User: A tryptophan in a loop is the most distinctive residue of this site on the target, a proteinase inhibitor I42 chagasin domain-containing protein from Bacillales. How does my nanobody meet it?

The target, possibly one domain of the protein: MQQVGLESNGQMLTLQVQKQLEILLPSNPTTGYMWVEIHKGDMKFFRLDSSDIITDGSIEQYGKGGHQRWLITSISPGQSDILFRYQQPWDDTTIDQTFQLTVVVSV

The starting nanobody: QVQLVESGGGLVQAGDSLRLSCAASGRTSSVHAMGWFRQAPGKERERVASIMLVWGTTDYADSVKGRFTISRDNAKRTLYLQMNTLKPEDTAVYYCAAFTMTNNSYWGQGTQVTVSS

Folding the sequences together gives this model.
Amino acid sequence: MQQVGLESNGQMLTLQVQKQLEILLPSNPTTGYMWVEIHKGDMKFFRLDSSDIITDGSIEQYGKGGHQRWLITSISPGQSDILFRYQQPWDDTTIDQTFQLTVVVSV
Amino acid sequence: QVQLVESGGGLVQAGDSLRLSCAASGRTSSVHAMGWFRQAPGKERERVASIMLVWGTTDYADSVKGRFTISRDNAKRTLYLQMNTLKPEDTAVYYCAAFTMTNNSYWGQGTQVTVSS
């Protein structure tokens, strides 16, 4: 299973059908910020699943960052984009970062 | 779908305390953040307090720090706002809100808090 992070922002990645891609993005919940899914892609070509925020598990968890995790499972050939924004979820004027990835599914 | 129902609002005098409750139902496992927001007549809605549910971290507007406390019970189905030392400027409709990673927000109907001098 391929794993990517912020370094893949703005990139195009190709998956064969019936493969998985894991996305891990840094997230610091002590700031009130989280990654919000703006565009989830086209479910005809791949499925995007999210999980709970993953912590580092230290005694300093408050004030320390963690990760938000997504799993992409390819379905059929095609191409679609995902777009996430790192912001306070109640305030679209607080956008700190964006993450965009073009996912291409091929045979 | 998440449904939120606020209760506990009312008319009180300055210096009094009041506790707001927000009962959450539906697909609450998808909720990552919750908060209390308020809107006074002629003003924009503002955040009063927020909580990030995984870590339990809280944050407050400057105007309410030290007076208001946000909390959630162990079942994580009810959100509370304990409001102490109330002032006339705290008069507003108070809303409970829940936020998901999937760019969805859910809002209650609001409960009126009126603080007379």

Advisor: That residue, Trp90, lies against the nanobody's framework residues Phe37 and Arg47, along with Ser50 in CDR2 and Phe99 in CDR3. Numbering runs sequentially along each chain, without an antibody scheme. Every structure and outcome here is a prediction, and none rests on measured binding.

User: What does His32Tyr do in CDR1, where the histidine rests on the target's Met34 and Ile53?

Advisor: It is predicted to destabilize the complex. No reliable binding pose emerges, so contacts cannot explain the result, though the larger ring may fit poorly.

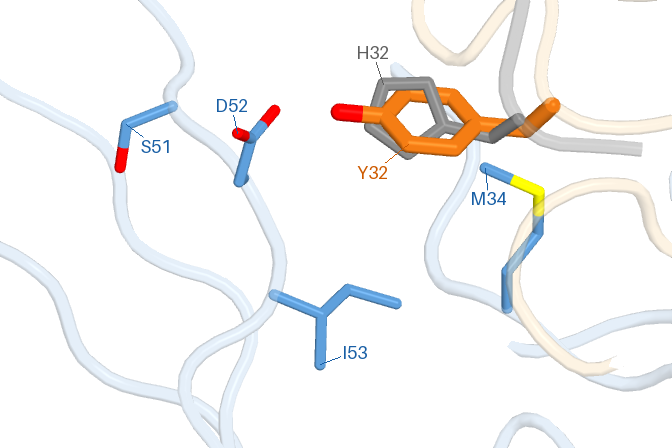
His32Tyr near the target's Met34, Asp52 and Ile53, with the old side chain gray, the new one orange and target residues blue. Only one of the repeated predictions is pictured each time, with dashes for its possible hydrogen bonds; the text follows the consensus of the predictions, so the two can differ.

User: And Phe99Leu? This CDR3 ring lies against the target's Pro89 and Trp90.

Advisor: The mutation is predicted to destabilize the complex severely, and the nanobody has no convincing placement. Leucine is still hydrophobic, but it probably cannot replace a flat aromatic face against proline and tryptophan rings.

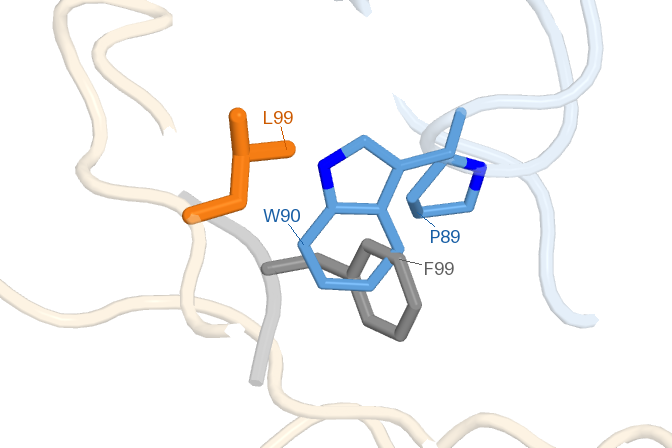
Phe99Leu beside the target's Pro89 and Trp90.

User: In CDR2, Met52 touches the target's Pro29, Gly32 and Met34, while Trp55 covers its Pro29, Ile53 and Thr55. What about Met52Phe/Trp55Tyr?

Advisor: The pair is predicted to destabilize the complex. Phe52 keeps the methionine's partners and adds the target's Tyr33, while Tyr55 lets go of Ile53. The nanobody's Thr102 reaches the target's Glu37, but its Thr57 loses a hydrogen bond to the Pro29 backbone. The loop may sit differently, and neither mutation can be blamed alone.

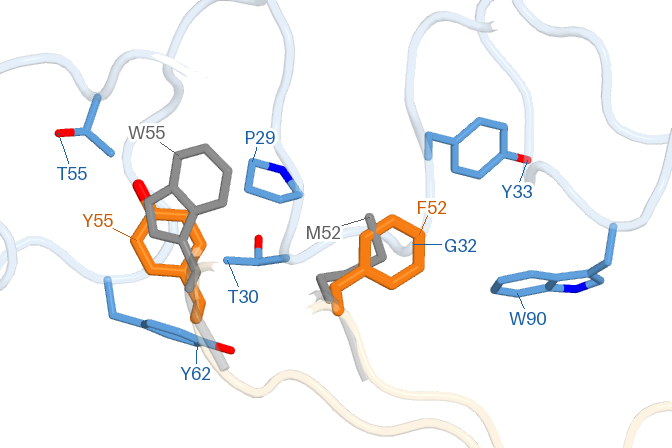
Met52Phe/Trp55Tyr with the target's Pro29, Gly32, Tyr33 and Thr55.

User: How does Ser50His/Phe99Met fare? Both original nanobody residues touch the target's Trp90.

Advisor: A large destabilization is predicted, with no dependable pose. Histidine could crowd the tryptophan, and methionine lacks the ring at position 99, but this design cannot separate those effects.

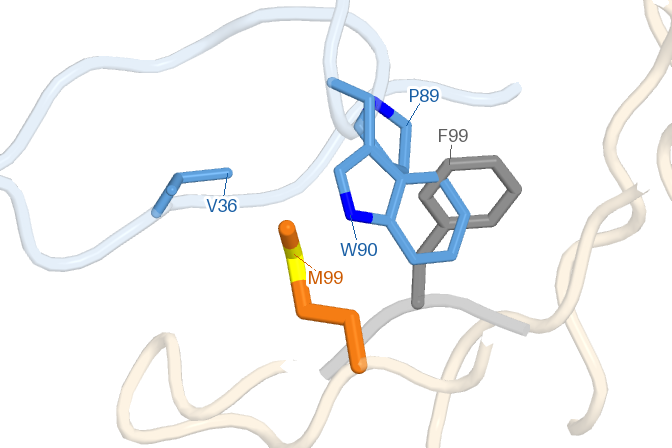
Phe99Met near the target's Val36, Pro89 and Trp90.

User: Take Thr57Pro/Asn103Tyr. Besides its hydrogen bond, Thr57 in CDR2 touches the target's Thr30, and Asn103 in CDR3 meets its Val36.

Advisor: Predicted stability is about unchanged, so the starting nanobody remains the best design so far. Pro57 keeps Thr30 but gives up the hydrogen bond. Tyr103 spreads over the target's Val36, Ile38 and Asp92, and hydrogen bonds to that aspartate. A gain and a loss may cancel, or both may matter little.

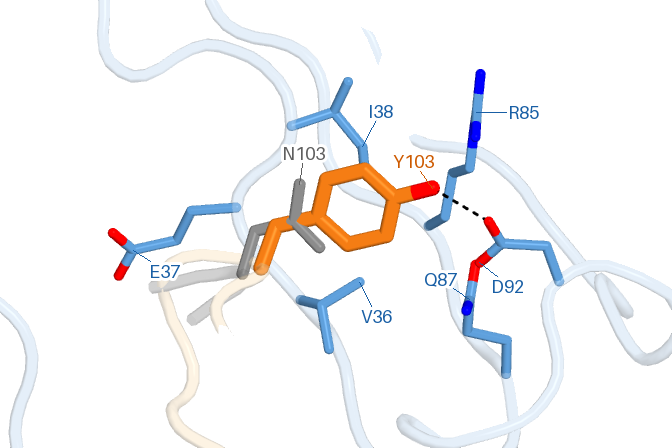
Asn103Tyr with the target's Val36, Ile38 and Asp92.

User: What about Thr100Val, at a CDR3 position that only grazes the target's Met34?

Advisor: This is predicted to destabilize the complex. Val100 makes no lasting contact with the target, although the nanobody's Asn103 gains the target's Ile38. The contacts offer little explanation; perhaps the threonine hydroxyl helps shape CDR3.

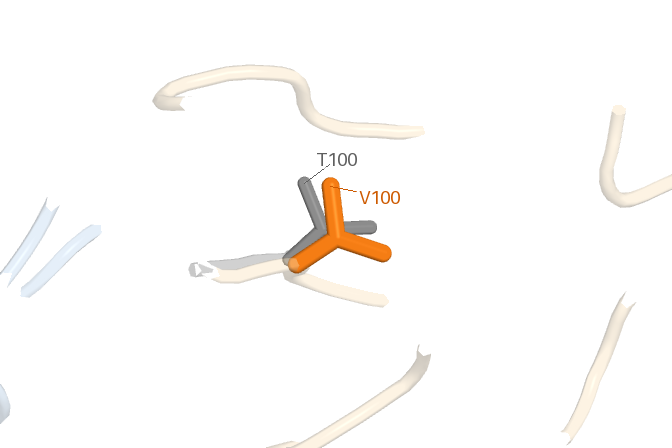
Thr100Val, with no target residue close enough to be drawn.

User: Suppose the ring against the target's Pro89 and Trp90 is replaced through Phe99Ile.

Advisor: The complex is predicted to be greatly destabilized, again without a trustworthy pose. Together with the leucine result, this suggests that the position needs aromatic shape as well as hydrophobicity.

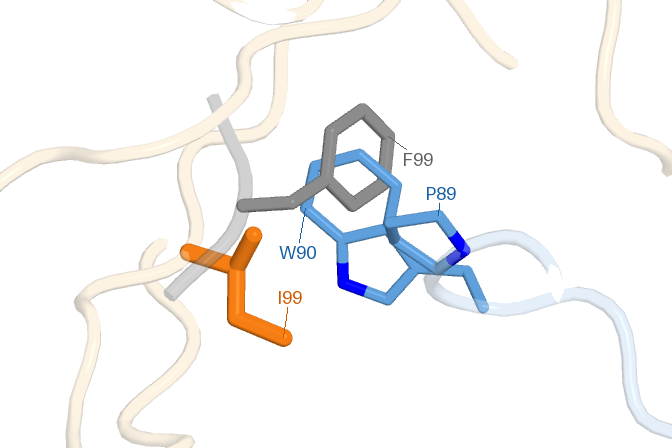
Phe99Ile beside the target's Pro89 and Trp90.

User: What happens with Trp55Asp, which replaces the CDR2 ring lying over the target's Pro29, Ile53 and Thr55?

Advisor: It is predicted to stabilize the complex and becomes the best design so far. Asp55 touches only Pro29, and the hydrogen bond from the nanobody's Thr57 disappears. Elsewhere on the nanobody, however, Met52 gains the target's Trp90, Val54 gains Pro29 and Asn103 gains Ile38. Removing the bulky ring plausibly lets neighboring residues settle closer.

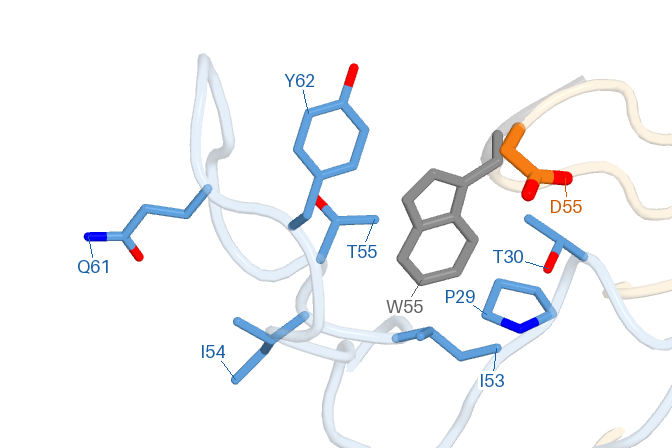
Trp55Asp near the target's Pro29, Ile53 and Thr55.

User: With Asp55 in place, the nanobody's His32 touches just the target's Met34. What does His32Lys do?

Advisor: The prediction is a more stable complex, so Lys32 joins Asp55 in the best design so far. Lysine keeps the Met34 contact and forms a salt bridge with the target's Asp52. Its flexible chain and positive tip seem to suit a hydrophobic residue beside an acid, a pairing that tyrosine cannot serve in the same way.

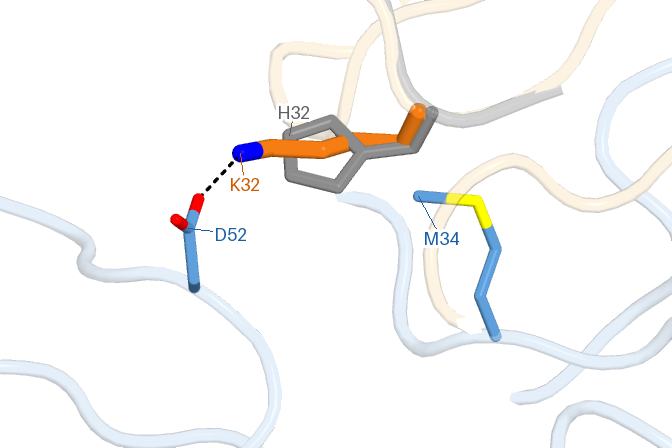
His32Lys with the target's Met34 and Asp52.

User: Consider Ala33Ile/Val54Ala on that design. Ala33 in CDR1 brushes the target's Pro89 and Trp90, and Val54 in CDR2 rests on its Pro29 and Ile53.

Advisor: Together they are predicted to destabilize the complex sharply. Ile33 presses on the target's Met34, Pro89 and Trp90, while Ala54 hardly reaches Ile53. The nanobody's Met52 loses Gly32 and Trp90, and its Asp55 loses Pro29. CDR2 appears to be displaced, though either mutation could contribute.

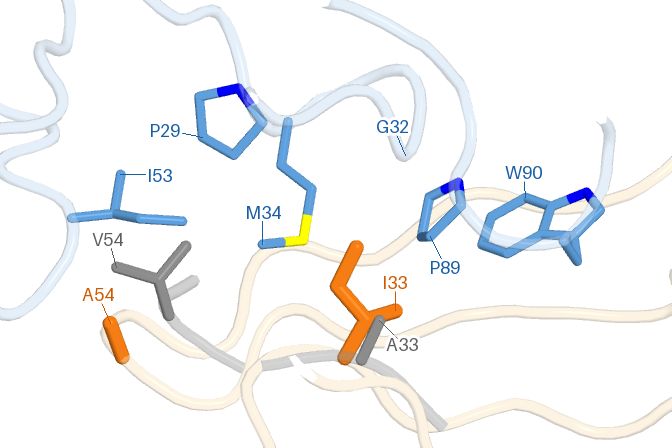
Ala33Ile/Val54Ala with the target's Pro29, Met34, Ile53, Pro89 and Trp90.

User: And Asp55Trp/Met101Phe? Asp55 touches the target's Pro29. Met101 in CDR3 nestles against its Met34, Ser50 and Trp70, with a backbone-to-backbone hydrogen bond to Glu37.

Advisor: This design is predicted to destabilize the complex. Phe101 keeps Met34 and the hydrogen bond but trades the target's Ser50 and Trp70 for Gln68. Trp55 touches Pro29 and Thr55, while the nanobody's Met52 and Val54 both lose Pro29. Restoring tryptophan undoes an earlier gain, so the phenylalanine's own effect is uncertain.

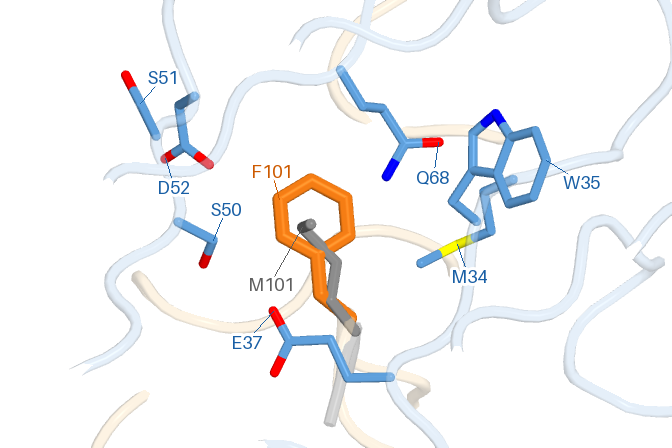
Met101Phe near the target's Met34, Glu37, Ser50 and Gln68.

User: What does Ala33Ile do alone, given the alanine's faint contact with the target's Pro89 and Trp90?

Advisor: Destabilization is predicted, though less than when it is paired with Val54Ala. Ile33 again meets the target's Met34, Pro89 and Trp90, but the nanobody's Met52 loses Gly32 and Trp90, and its Val54 loses Pro29. The added bulk probably intrudes on space that Met52 uses.

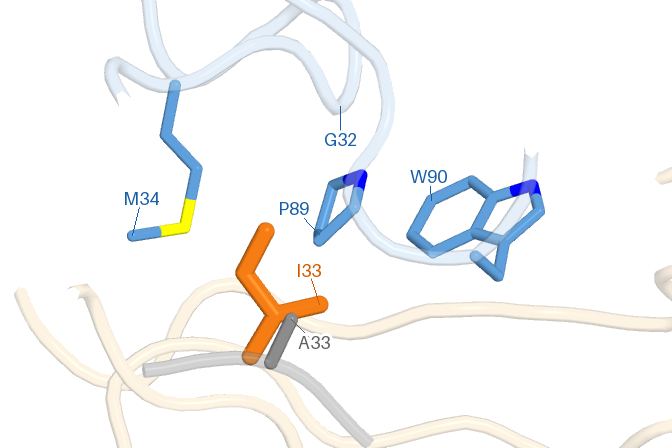
Ala33Ile among the target's Gly32, Met34, Pro89 and Trp90.

User: How about Ser50Ile/Met52Val? The nanobody's Ser50 touches the target's Trp90, and Met52 spans its Pro29, Gly32, Met34 and Trp90.

Advisor: These mutations are predicted to destabilize the complex. Ile50 stays on Trp90 and the nanobody's Ala33 moves against it, but Val52 only skims the target. The nanobody's Arg47 loses Trp90, its Val54 loses Ile53 and its Asp55 loses Pro29. Valine may be too short, although Ile50 could share the blame.

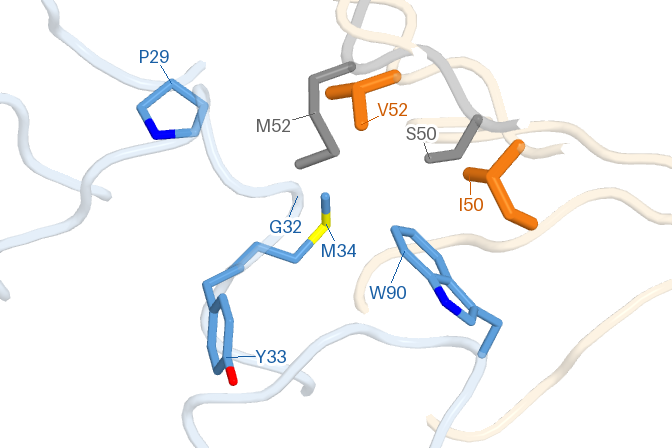
Ser50Ile/Met52Val with the target's Pro29, Gly32, Met34 and Trp90.

User: What if that methionine, stretching from the target's Pro29 to Trp90, changes alone through Met52Asn?

Advisor: The complex is predicted to be strongly destabilized, and no credible pose is found. A short polar amide is probably a poor match for this largely nonpolar surface. With the phenylalanine and valine designs, it suggests a preference for a long, flexible hydrophobic chain.

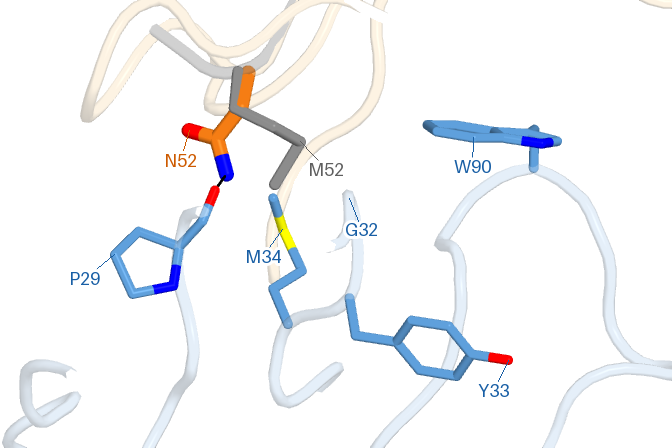
Met52Asn near the target's Pro29, Gly32, Met34 and Trp90.

User: What about Val54Ala alone, where the valine contacts the target's Pro29 and Ile53?

Advisor: It is predicted to leave stability essentially as it is, and the best design so far keeps valine. Ala54 still reaches both partners, so the extra methyl groups seem dispensable while position 33 stays small.

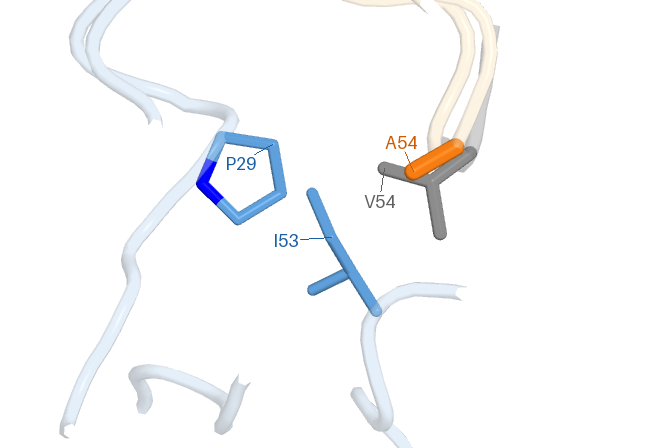
Val54Ala between the target's Pro29 and Ile53.

User: And Val54Ala/Asn103Leu? Val54 has those same partners, and Asn103 lies on the target's Val36 and Ile38.

Advisor: The combination is predicted to stabilize the complex, and both mutations are kept. Ala54 now touches only Ile53, and Leu103 only Ile38. Since Val54Ala alone is neutral, leucine is the likely source of the gain, at least alongside Ala54. A nonpolar side chain presumably suits this hydrophobic strand residue better than an amide does.

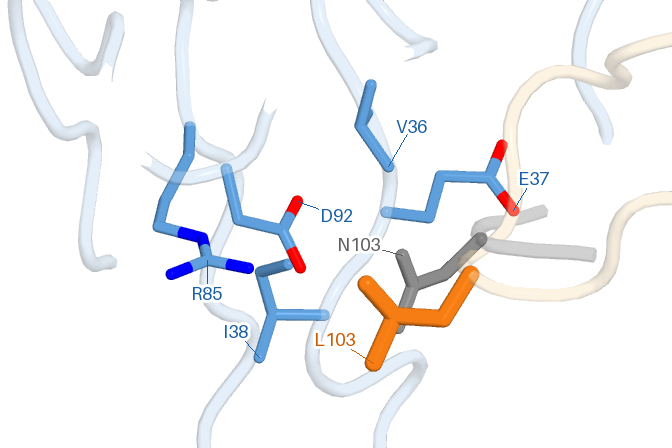
Asn103Leu near the target's Val36 and Ile38.

User: Which design is best overall?

Advisor: The one carrying His32Lys/Val54Ala/Trp55Asp/Asn103Leu. It is predicted to form a far more stable complex than the start, with moderate confidence in the modelled interface.

Its sequence: QVQLVESGGGLVQAGDSLRLSCAASGRTSSVKAMGWFRQAPGKERERVASIMLADGTTDYADSVKGRFTISRDNAKRTLYLQMNTLKPEDTAVYYCAAFTMTLNSYWGQGTQVTVSS

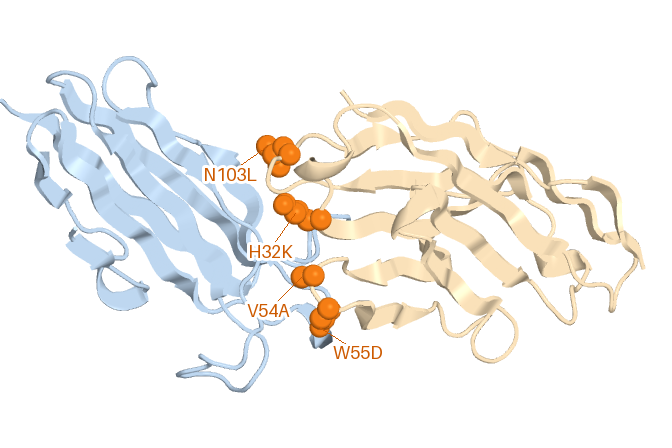
The whole final complex, with the target pale blue, the nanobody pale orange and side chains that differ from the start as orange spheres.

User: So what does this target want from a binder?

Advisor: The predictions favor an aromatic Phe99 against the target's Pro89 and Trp90, with the nanobody's Phe37, Arg47 and Ser50 around that tryptophan. They favor a flexible, hydrophobic Met52 spanning the target's Pro29, Gly32, Met34 and Trp90. The nanobody's Met101 sits against the target's Met34 and Trp70 and pairs its backbone with Glu37, though its side chain is never tested alone.

Around this core, they favor lysine at nanobody position 32 to reach the target's Asp52, aspartate over tryptophan at 55, and probably leucine at 103 against the target's Ile38. Position 54 accepts valine or alanine.

On the nanobody, they argue against aliphatic replacements at 99, a short polar residue at 52, tyrosine at 32, valine at 100 and bulk at 33. A larger side chain can gain contacts of its own while costing its neighbors theirs, so the predictions favor the fit of the whole loop over the reach of any one residue.